The surface covered by this nanobody was mostly helical, a patch of aromatic, polar and charged side chains with smaller contributions from loops and a strand. It belonged to an SCP domain-containing protein from Bacteroidota, of which the sequence here may be a single domain. All structures and outcomes came from computational prediction, and none was measured.

Target sequence: MAYLLTININCICQSKQEVYDQINKARINQDVDPLPIDRKLEKSAQSWAFFMPYRGVHNTNFRRRFKRGGAECIAWGDSPVDGWMKSKQHKAIIMGQSVKAMGAGYWRGKWVLRTFTK

Starting nanobody (VHH): QVQLQESGGGLVQAGDSLRLSCTTSGSRFSEISMGWFRQAPGEEREFGASIHDDDDTHYADSVKGRFTISRDNAKNTVYLQMNSLKAEDTAVYYCAADFFLGDSGLPTQPYWGQGTQVTVSS

Numbering ran sequentially along each chain, with no antibody scheme. Each trial altered the best design so far, which I call the parent sequence.

The first trial made D98→L in the binder's CDR3. The starting design could not be placed reliably on the target, so the aspartate had no contacts to describe. The verdict on predicted binding was a large improvement. The binder settled into a defined position, with L98 against target Q46 and F50. A leucine can cover an aromatic ring without the cost of stripping water from a carboxylate, which probably explained the gain. The change was kept.

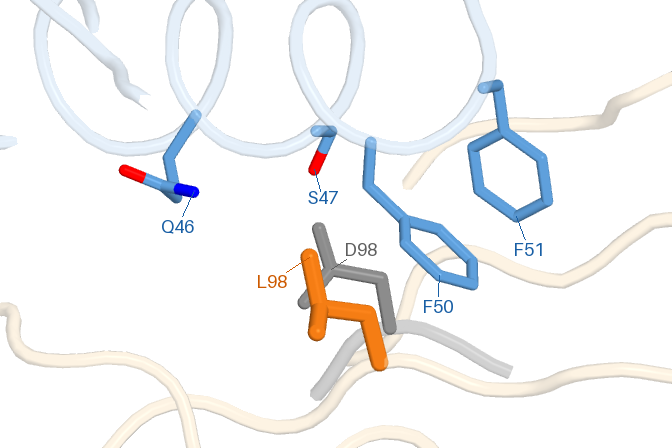
D98→L beside target Q46, S47, F50 and F51, with the old side chain gray, the new one orange and target residues blue. Dashes in these pictures mark polar contacts in a single prediction; the discussion ignores those that don't recur across predictions.

Next came D53→F in CDR2, where the aspartate had made no consistent contact with the target. The substitution enhanced predicted affinity. The new ring lay against target K40, K43 and S44, while binder H52 picked up target W48 and binder D54 let go of target R65. Lysines have long hydrocarbon stems beneath their charges, and I suspect these gave the ring a useful surface. F53 joined L98 in the parent sequence.

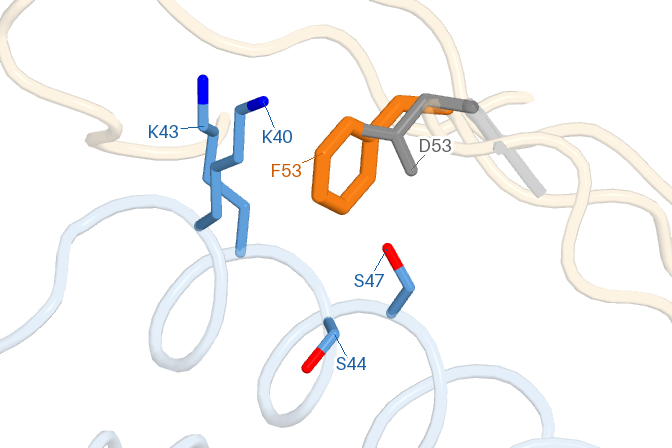
D53→F with target K40, K43, S44 and S47.

The change A96→I enlarged a CDR3 residue that already rested on target F50. I'd call it a loser for predicted binding. The isoleucine still touched that ring, but binder W112 no longer did, and binder L98 lost target Q46. The branched side chain seemed to crowd its neighbors out of their contacts, and the alanine stayed.

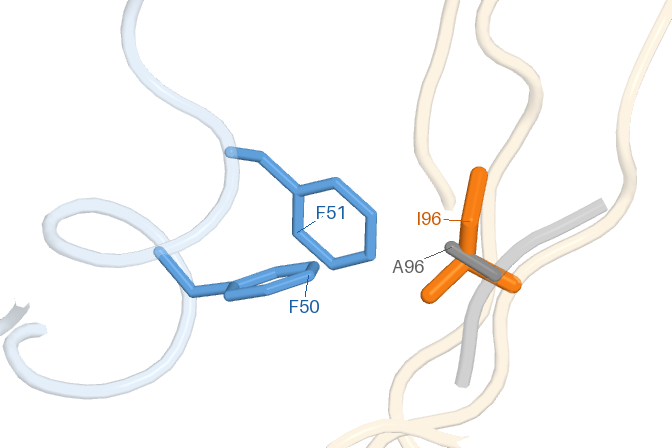
A96→I next to target F50 and F51.

In S33→E + S50→L, the binder's CDR1 serine had been hydrogen-bonded to target S47, and its CDR2 serine had sat against target F51. Set against the parent sequence, the variant was a far weaker binder in the prediction. Binder E33 kept the hydrogen bond and L50 reached both W48 and F51 of the target, but binder H52 lost its packing against target S47, W48 and F51. The larger side chains may have displaced the histidine, though neither could be blamed alone. Both were dropped.

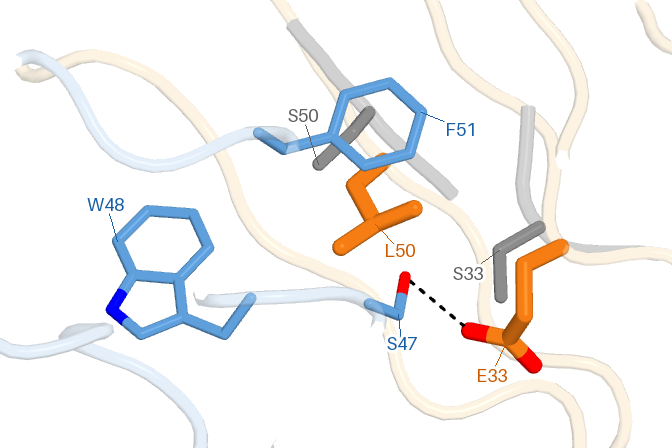
S33→E + S50→L with target S47, W48 and F51.

The same serines, facing target S47 and F51, were then replaced by S33→N + S50→P. The computed interface was much worse than that of the parent sequence. Again the bond to target S47 survived, and binder P50 touched target W48 and F51. Binder H52 gained target S44, but framework F47 came away from target F51 and P53, and binder E31 stopped packing against target K43. In both paired trials, new local contact apparently came at the neighbors' expense, and the serines remained.

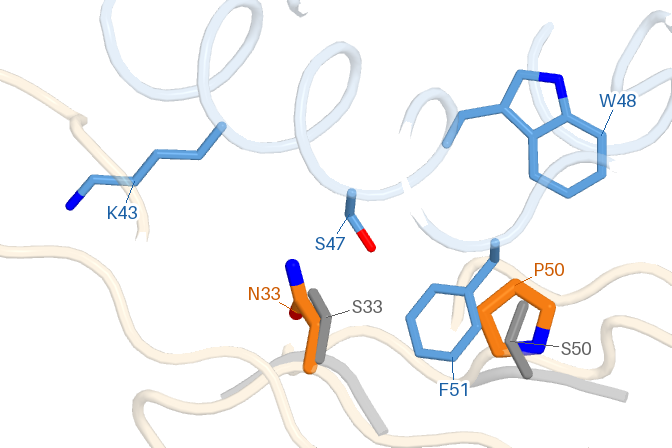
S33→N + S50→P with target K43, S47, W48 and F51.

Back in CDR3, T108→I + P110→E replaced a threonine with no regular partner and a proline lying on target F50 and W107. Following these changes, the binder was expected to hold the target more tightly. Binder I108 met target Q46 and W107, while E110 preserved the proline's contacts and added a salt bridge to target R108. Binder L106 also reached target K16, and binder P107 left target Q46. Either the added nonpolar surface or the charge pairing could have helped, and both changes were carried forward.

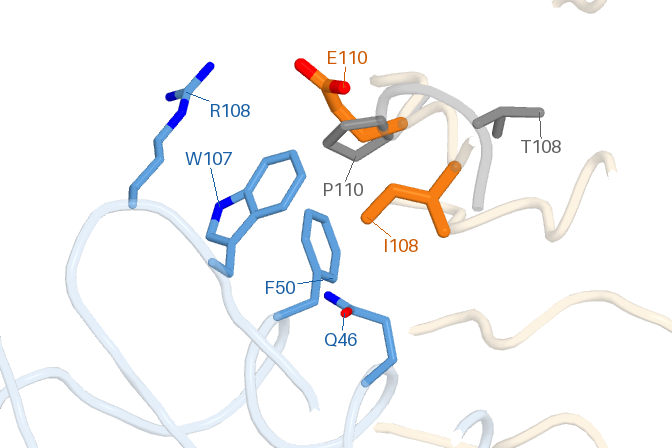
T108→I + P110→E among target Q46, F50, W107 and R108.

The next trial combined H58→V + S104→Q. The CDR2 histidine had leaned on target W48 and N59, and the CDR3 serine had only grazed target R39 and E42. On predicted binding, the verdict was an improvement. Binder V58 retained just the tryptophan, Q104 settled against target R39, and binder D56 gained packing with target N61. The salt bridge from binder E110 to target R108 disappeared, suggesting that it was dispensable. Valine may have left D56 more room, or glutamine's longer reach may have mattered. Both entered the parent sequence.

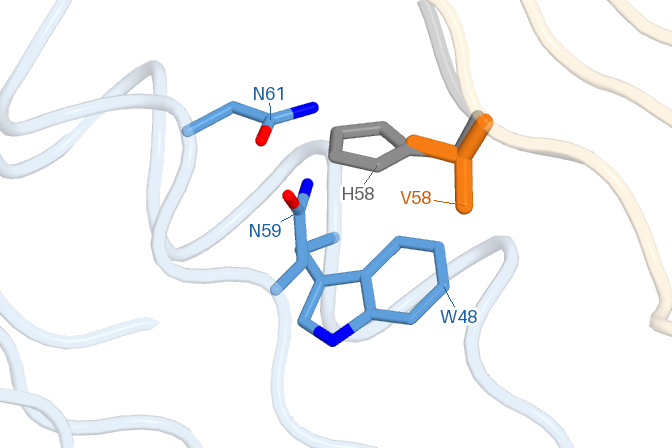
H58→V near target W48, N59 and N61.

With F53→D, the binder's original aspartate replaced a ring that by then covered target K43, S44 and S47. The substitution sharply reduced modelled affinity. The aspartate found no lasting partner, and binder D56 lost its packing on target N61 and R65. New contacts from binder V58 to target N59 and from binder L98 to target S47 did not compensate. This reversal supported the idea that the site rewarded surface coverage more than a charge opposite to the lysines. F53 was retained.

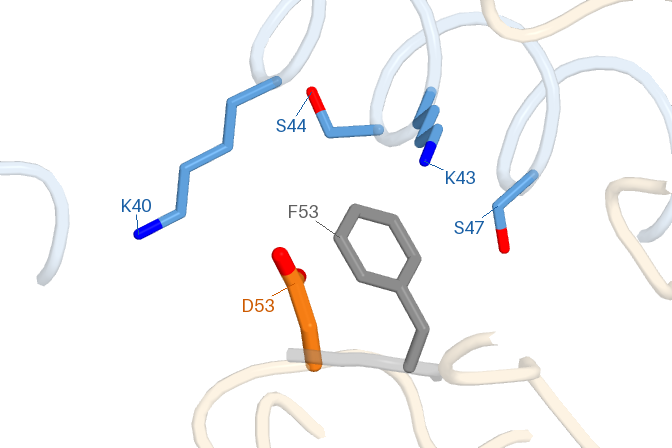
F53→D with target K40, K43, S44 and S47.

Then L98→E exchanged the binder's leucine, which lay on target Q46 and F50, for a glutamate. I'd count this one a loser for computed binding. E98 still touched target F50 and formed a hydrogen bond to target S47, and binder E31 and F100 gained backbone hydrogen bonds with target K43. However, E31 lost its salt bridge to that lysine, and binder W112 left target F50. The added bonds probably could not pay for placing a charge beside the aromatic ring, and the change was discarded.

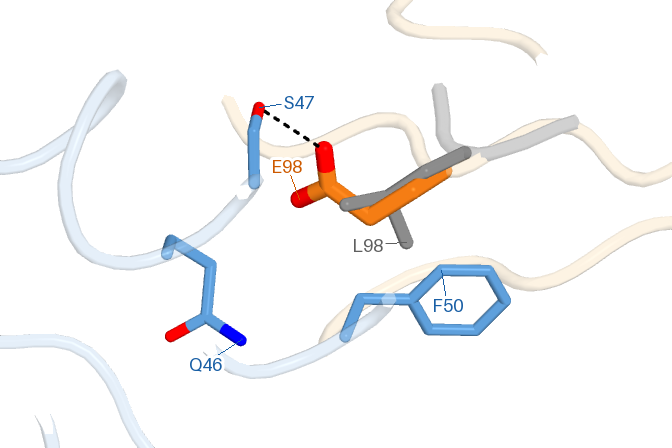
L98→E beside target Q46, S47 and F50.

The pair L98→Y + L106→I altered the same leucine on target Q46 and F50, along with a CDR3 leucine that only brushed target K16 and E42. Compared with the parent sequence, this variant was predicted to be a much weaker binder. Y98 hydrogen-bonded to target Q46 and lay against it, F50 and W107, while I106 had no stable contact. Despite some gains elsewhere, binder I108 lost target Q46, binder E31 lost its salt bridge, and binder D56 lost packing on target N61. The tyrosine may have been too bulky, although its effect was not isolated. Both leucines stayed.

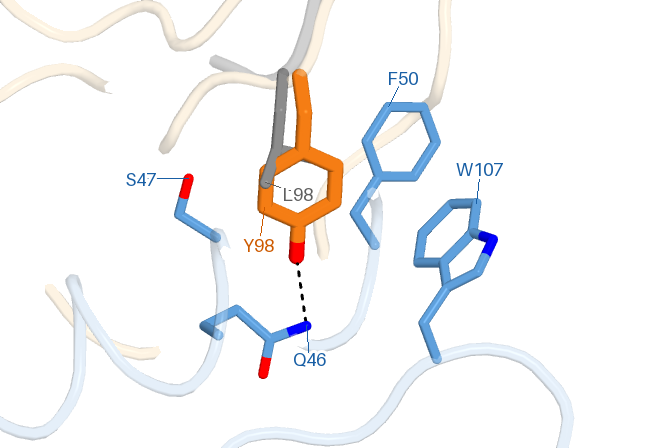
L98→Y with target Q46, S47, F50 and W107.

The change L98→G removed the binder side chain that covered target Q46 and F50. The predicted interface came out far worse than the parent's. Glycine scarcely reached target F50, and binder W112 lost that ring too, although binder I108 moved onto it. Taken with aspartate, glutamate and tyrosine, this suggested that the position needed a nonpolar side chain of moderate size. Leucine remained in place.

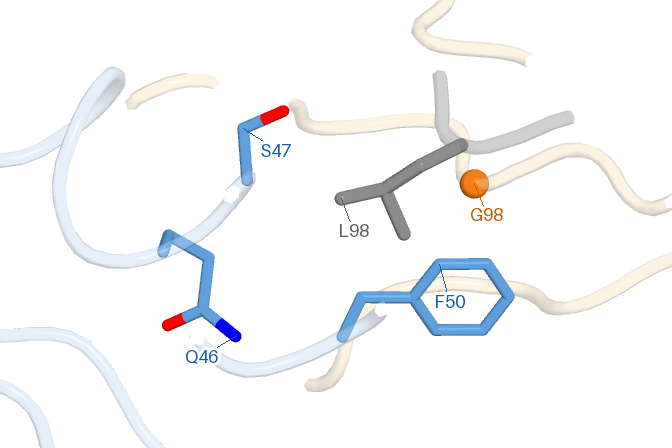
L98→G beside target Q46, S47 and F50.

In CDR2, F53→E + D55→G replaced the ring on target K43, S44 and S47 and an aspartate in glancing contact with target R65. After these changes, the binder was expected to bind much less tightly. E53 touched only target K43, and G55 had no dependable partner. Binder D56 lost its hydrogen bond to target N61, while binder E110 regained its salt bridge. The result fitted the earlier preference for a ring over an acid, though glycine might also have loosened the loop. Neither change was kept.

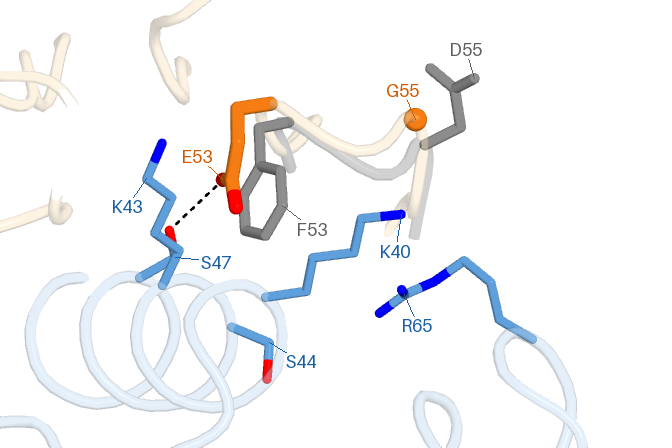
F53→E + D55→G with target K40, K43, S44, S47 and R65.

The trial of G35→Y concerned a CDR1 glycine at the very edge of contact with target F51. The computed verdict was that binding worsened greatly. The variant could no longer be positioned with confidence, so there were no new contacts to interpret. My guess is that the tyrosine had no room so near the target's ring, and it was rejected.

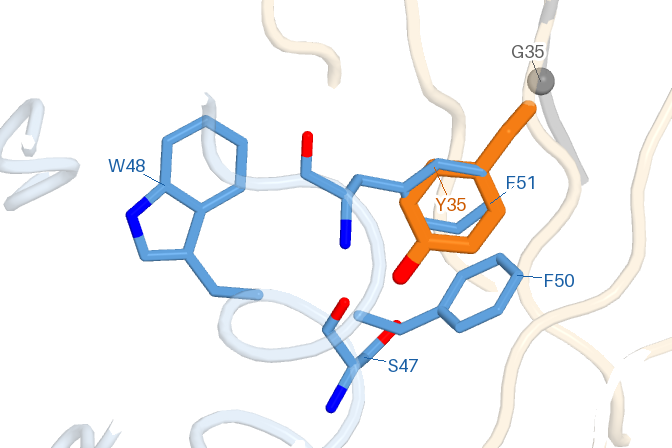
G35→Y, laid onto the earlier design's pose, with target S47, W48, F50 and F51.

With G35→S, the same glycine skimming target F51 received a much smaller side chain. This substitution also cut predicted affinity severely, again leaving no trustworthy placement. Contacts could not explain the result, but the position may have needed either glycine's lack of a side chain or its backbone freedom. The parent sequence kept G35.

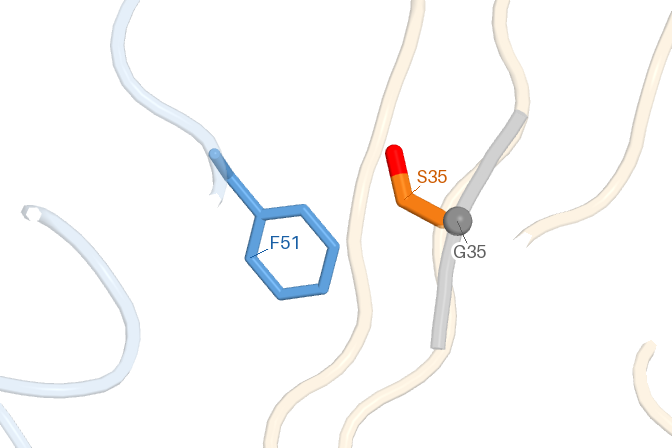
G35→S next to target F51.

The pair D55→N + V58→E changed the binder aspartate that grazed target R65 and the valine resting on target W48. I'd call it a heavy loser for modelled binding. N55 made no regular contact, while E58 touched target W48 and N59 and formed hydrogen bonds with target T60, including its backbone. Binder D56, however, lost both its hydrogen bond and its packing with target N61. The new polar contacts may have been a poor trade, although either change could have caused the loss. Both were set aside.

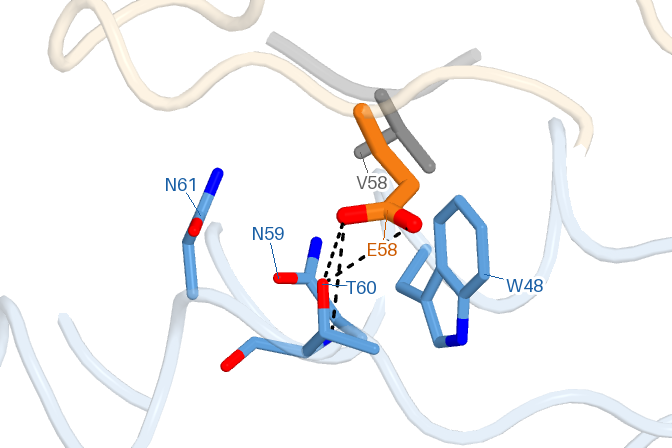
V58→E among target W48, N59, T60 and N61.

Next, D56→Y replaced the CDR2 aspartate that hydrogen-bonded to target N59 and N61 and lay against target N61 and R65. Beside the parent sequence, the variant was a far weaker predicted binder. Tyrosine preserved those contacts except for the bond to target N59, and binder E110 recovered its bridge to target R108. A compact carboxylate probably suited this spot because it could link the asparagines while sitting near a positive arginine. D56 was retained.

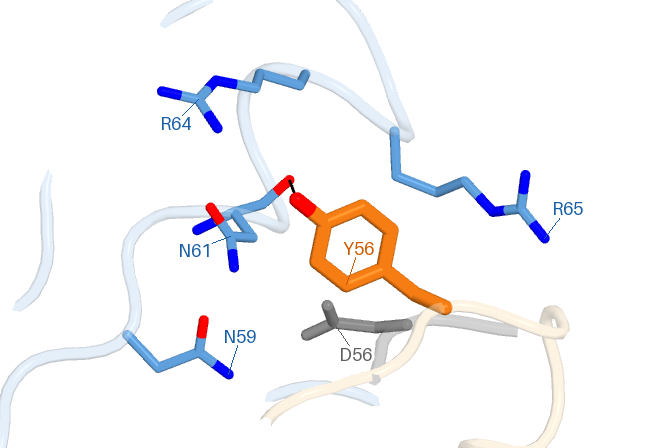
D56→Y with target N59, N61, R64 and R65.

In H52→D + Q104→P, the binder's histidine had hydrogen-bonded to target S47 and nestled against S47, W48 and F51, while its glutamine had touched target R39. The modelled interface was worse than that of the parent sequence. D52 exchanged the histidine's contacts for a salt bridge to target R65, and P104 met target R39 and E42. Salt bridges also formed from binder D54 to target K40 and from binder E110 to target R108, but binder E31 lost its own, and binder D56 lost packing on target N61. I suspect the charge pairs could not replace the histidine's fit, though the proline may have contributed. Neither change was adopted.

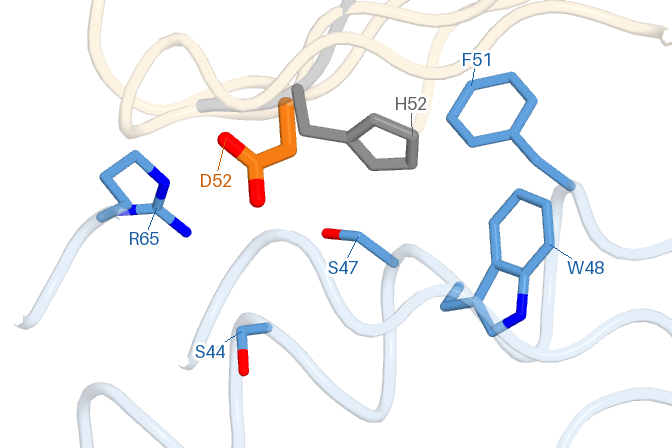
H52→D with target S44, S47, W48, F51 and R65.

The best design overall carried D53→F + H58→V + D98→L + S104→Q + T108→I + P110→E. It had a confidently modelled interface and was predicted to bind far better than the starting nanobody.

Final sequence: QVQLQESGGGLVQAGDSLRLSCTTSGSRFSEISMGWFRQAPGEEREFGASIHFDDDTVYADSVKGRFTISRDNAKNTVYLQMNSLKAEDTAVYYCAALFFLGDQGLPIQEYWGQGTQVTVSS

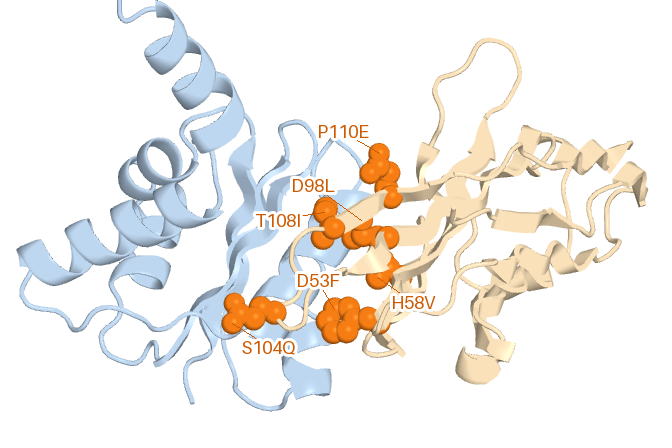
The whole final complex, with the target pale blue, the binder pale orange and the side chains that differ from the start as orange spheres.

The predictions favored a binder that closely covered the target's aromatic helix face at W48, F50 and F51. Target F50 was best served by a medium-sized nonpolar residue at binder position 98 and a small one at 96, with binder E110 and W112 alongside. Target W48 and F51 were covered by binder F37, F47, S50, H52 and V58, with glycine preferred at 35, while binder S33 and H52 supplied hydrogen bonds to target S47.

Around that core, the predictions favored an aromatic ring at binder position 53 over target K43 and S44, and an aspartate at 56 linking target N59 and N61. Binder E31 paired with target K43, F100 lay across target K43, Q46 and S47, I108 covered target Q46 and W107, and Q104 reached target R39, although the changes at binder positions 58, 104, 108 and 110 helped only as tested in pairs. The things to avoid in the binder were acids at 53 or 98, glycine at 98, a side chain at 35, extra bulk at 56 or 96, and probably larger residues at 33, 50 and 98. Added hydrogen bonds and salt bridges did not rescue predicted binding when the established contacts were disturbed.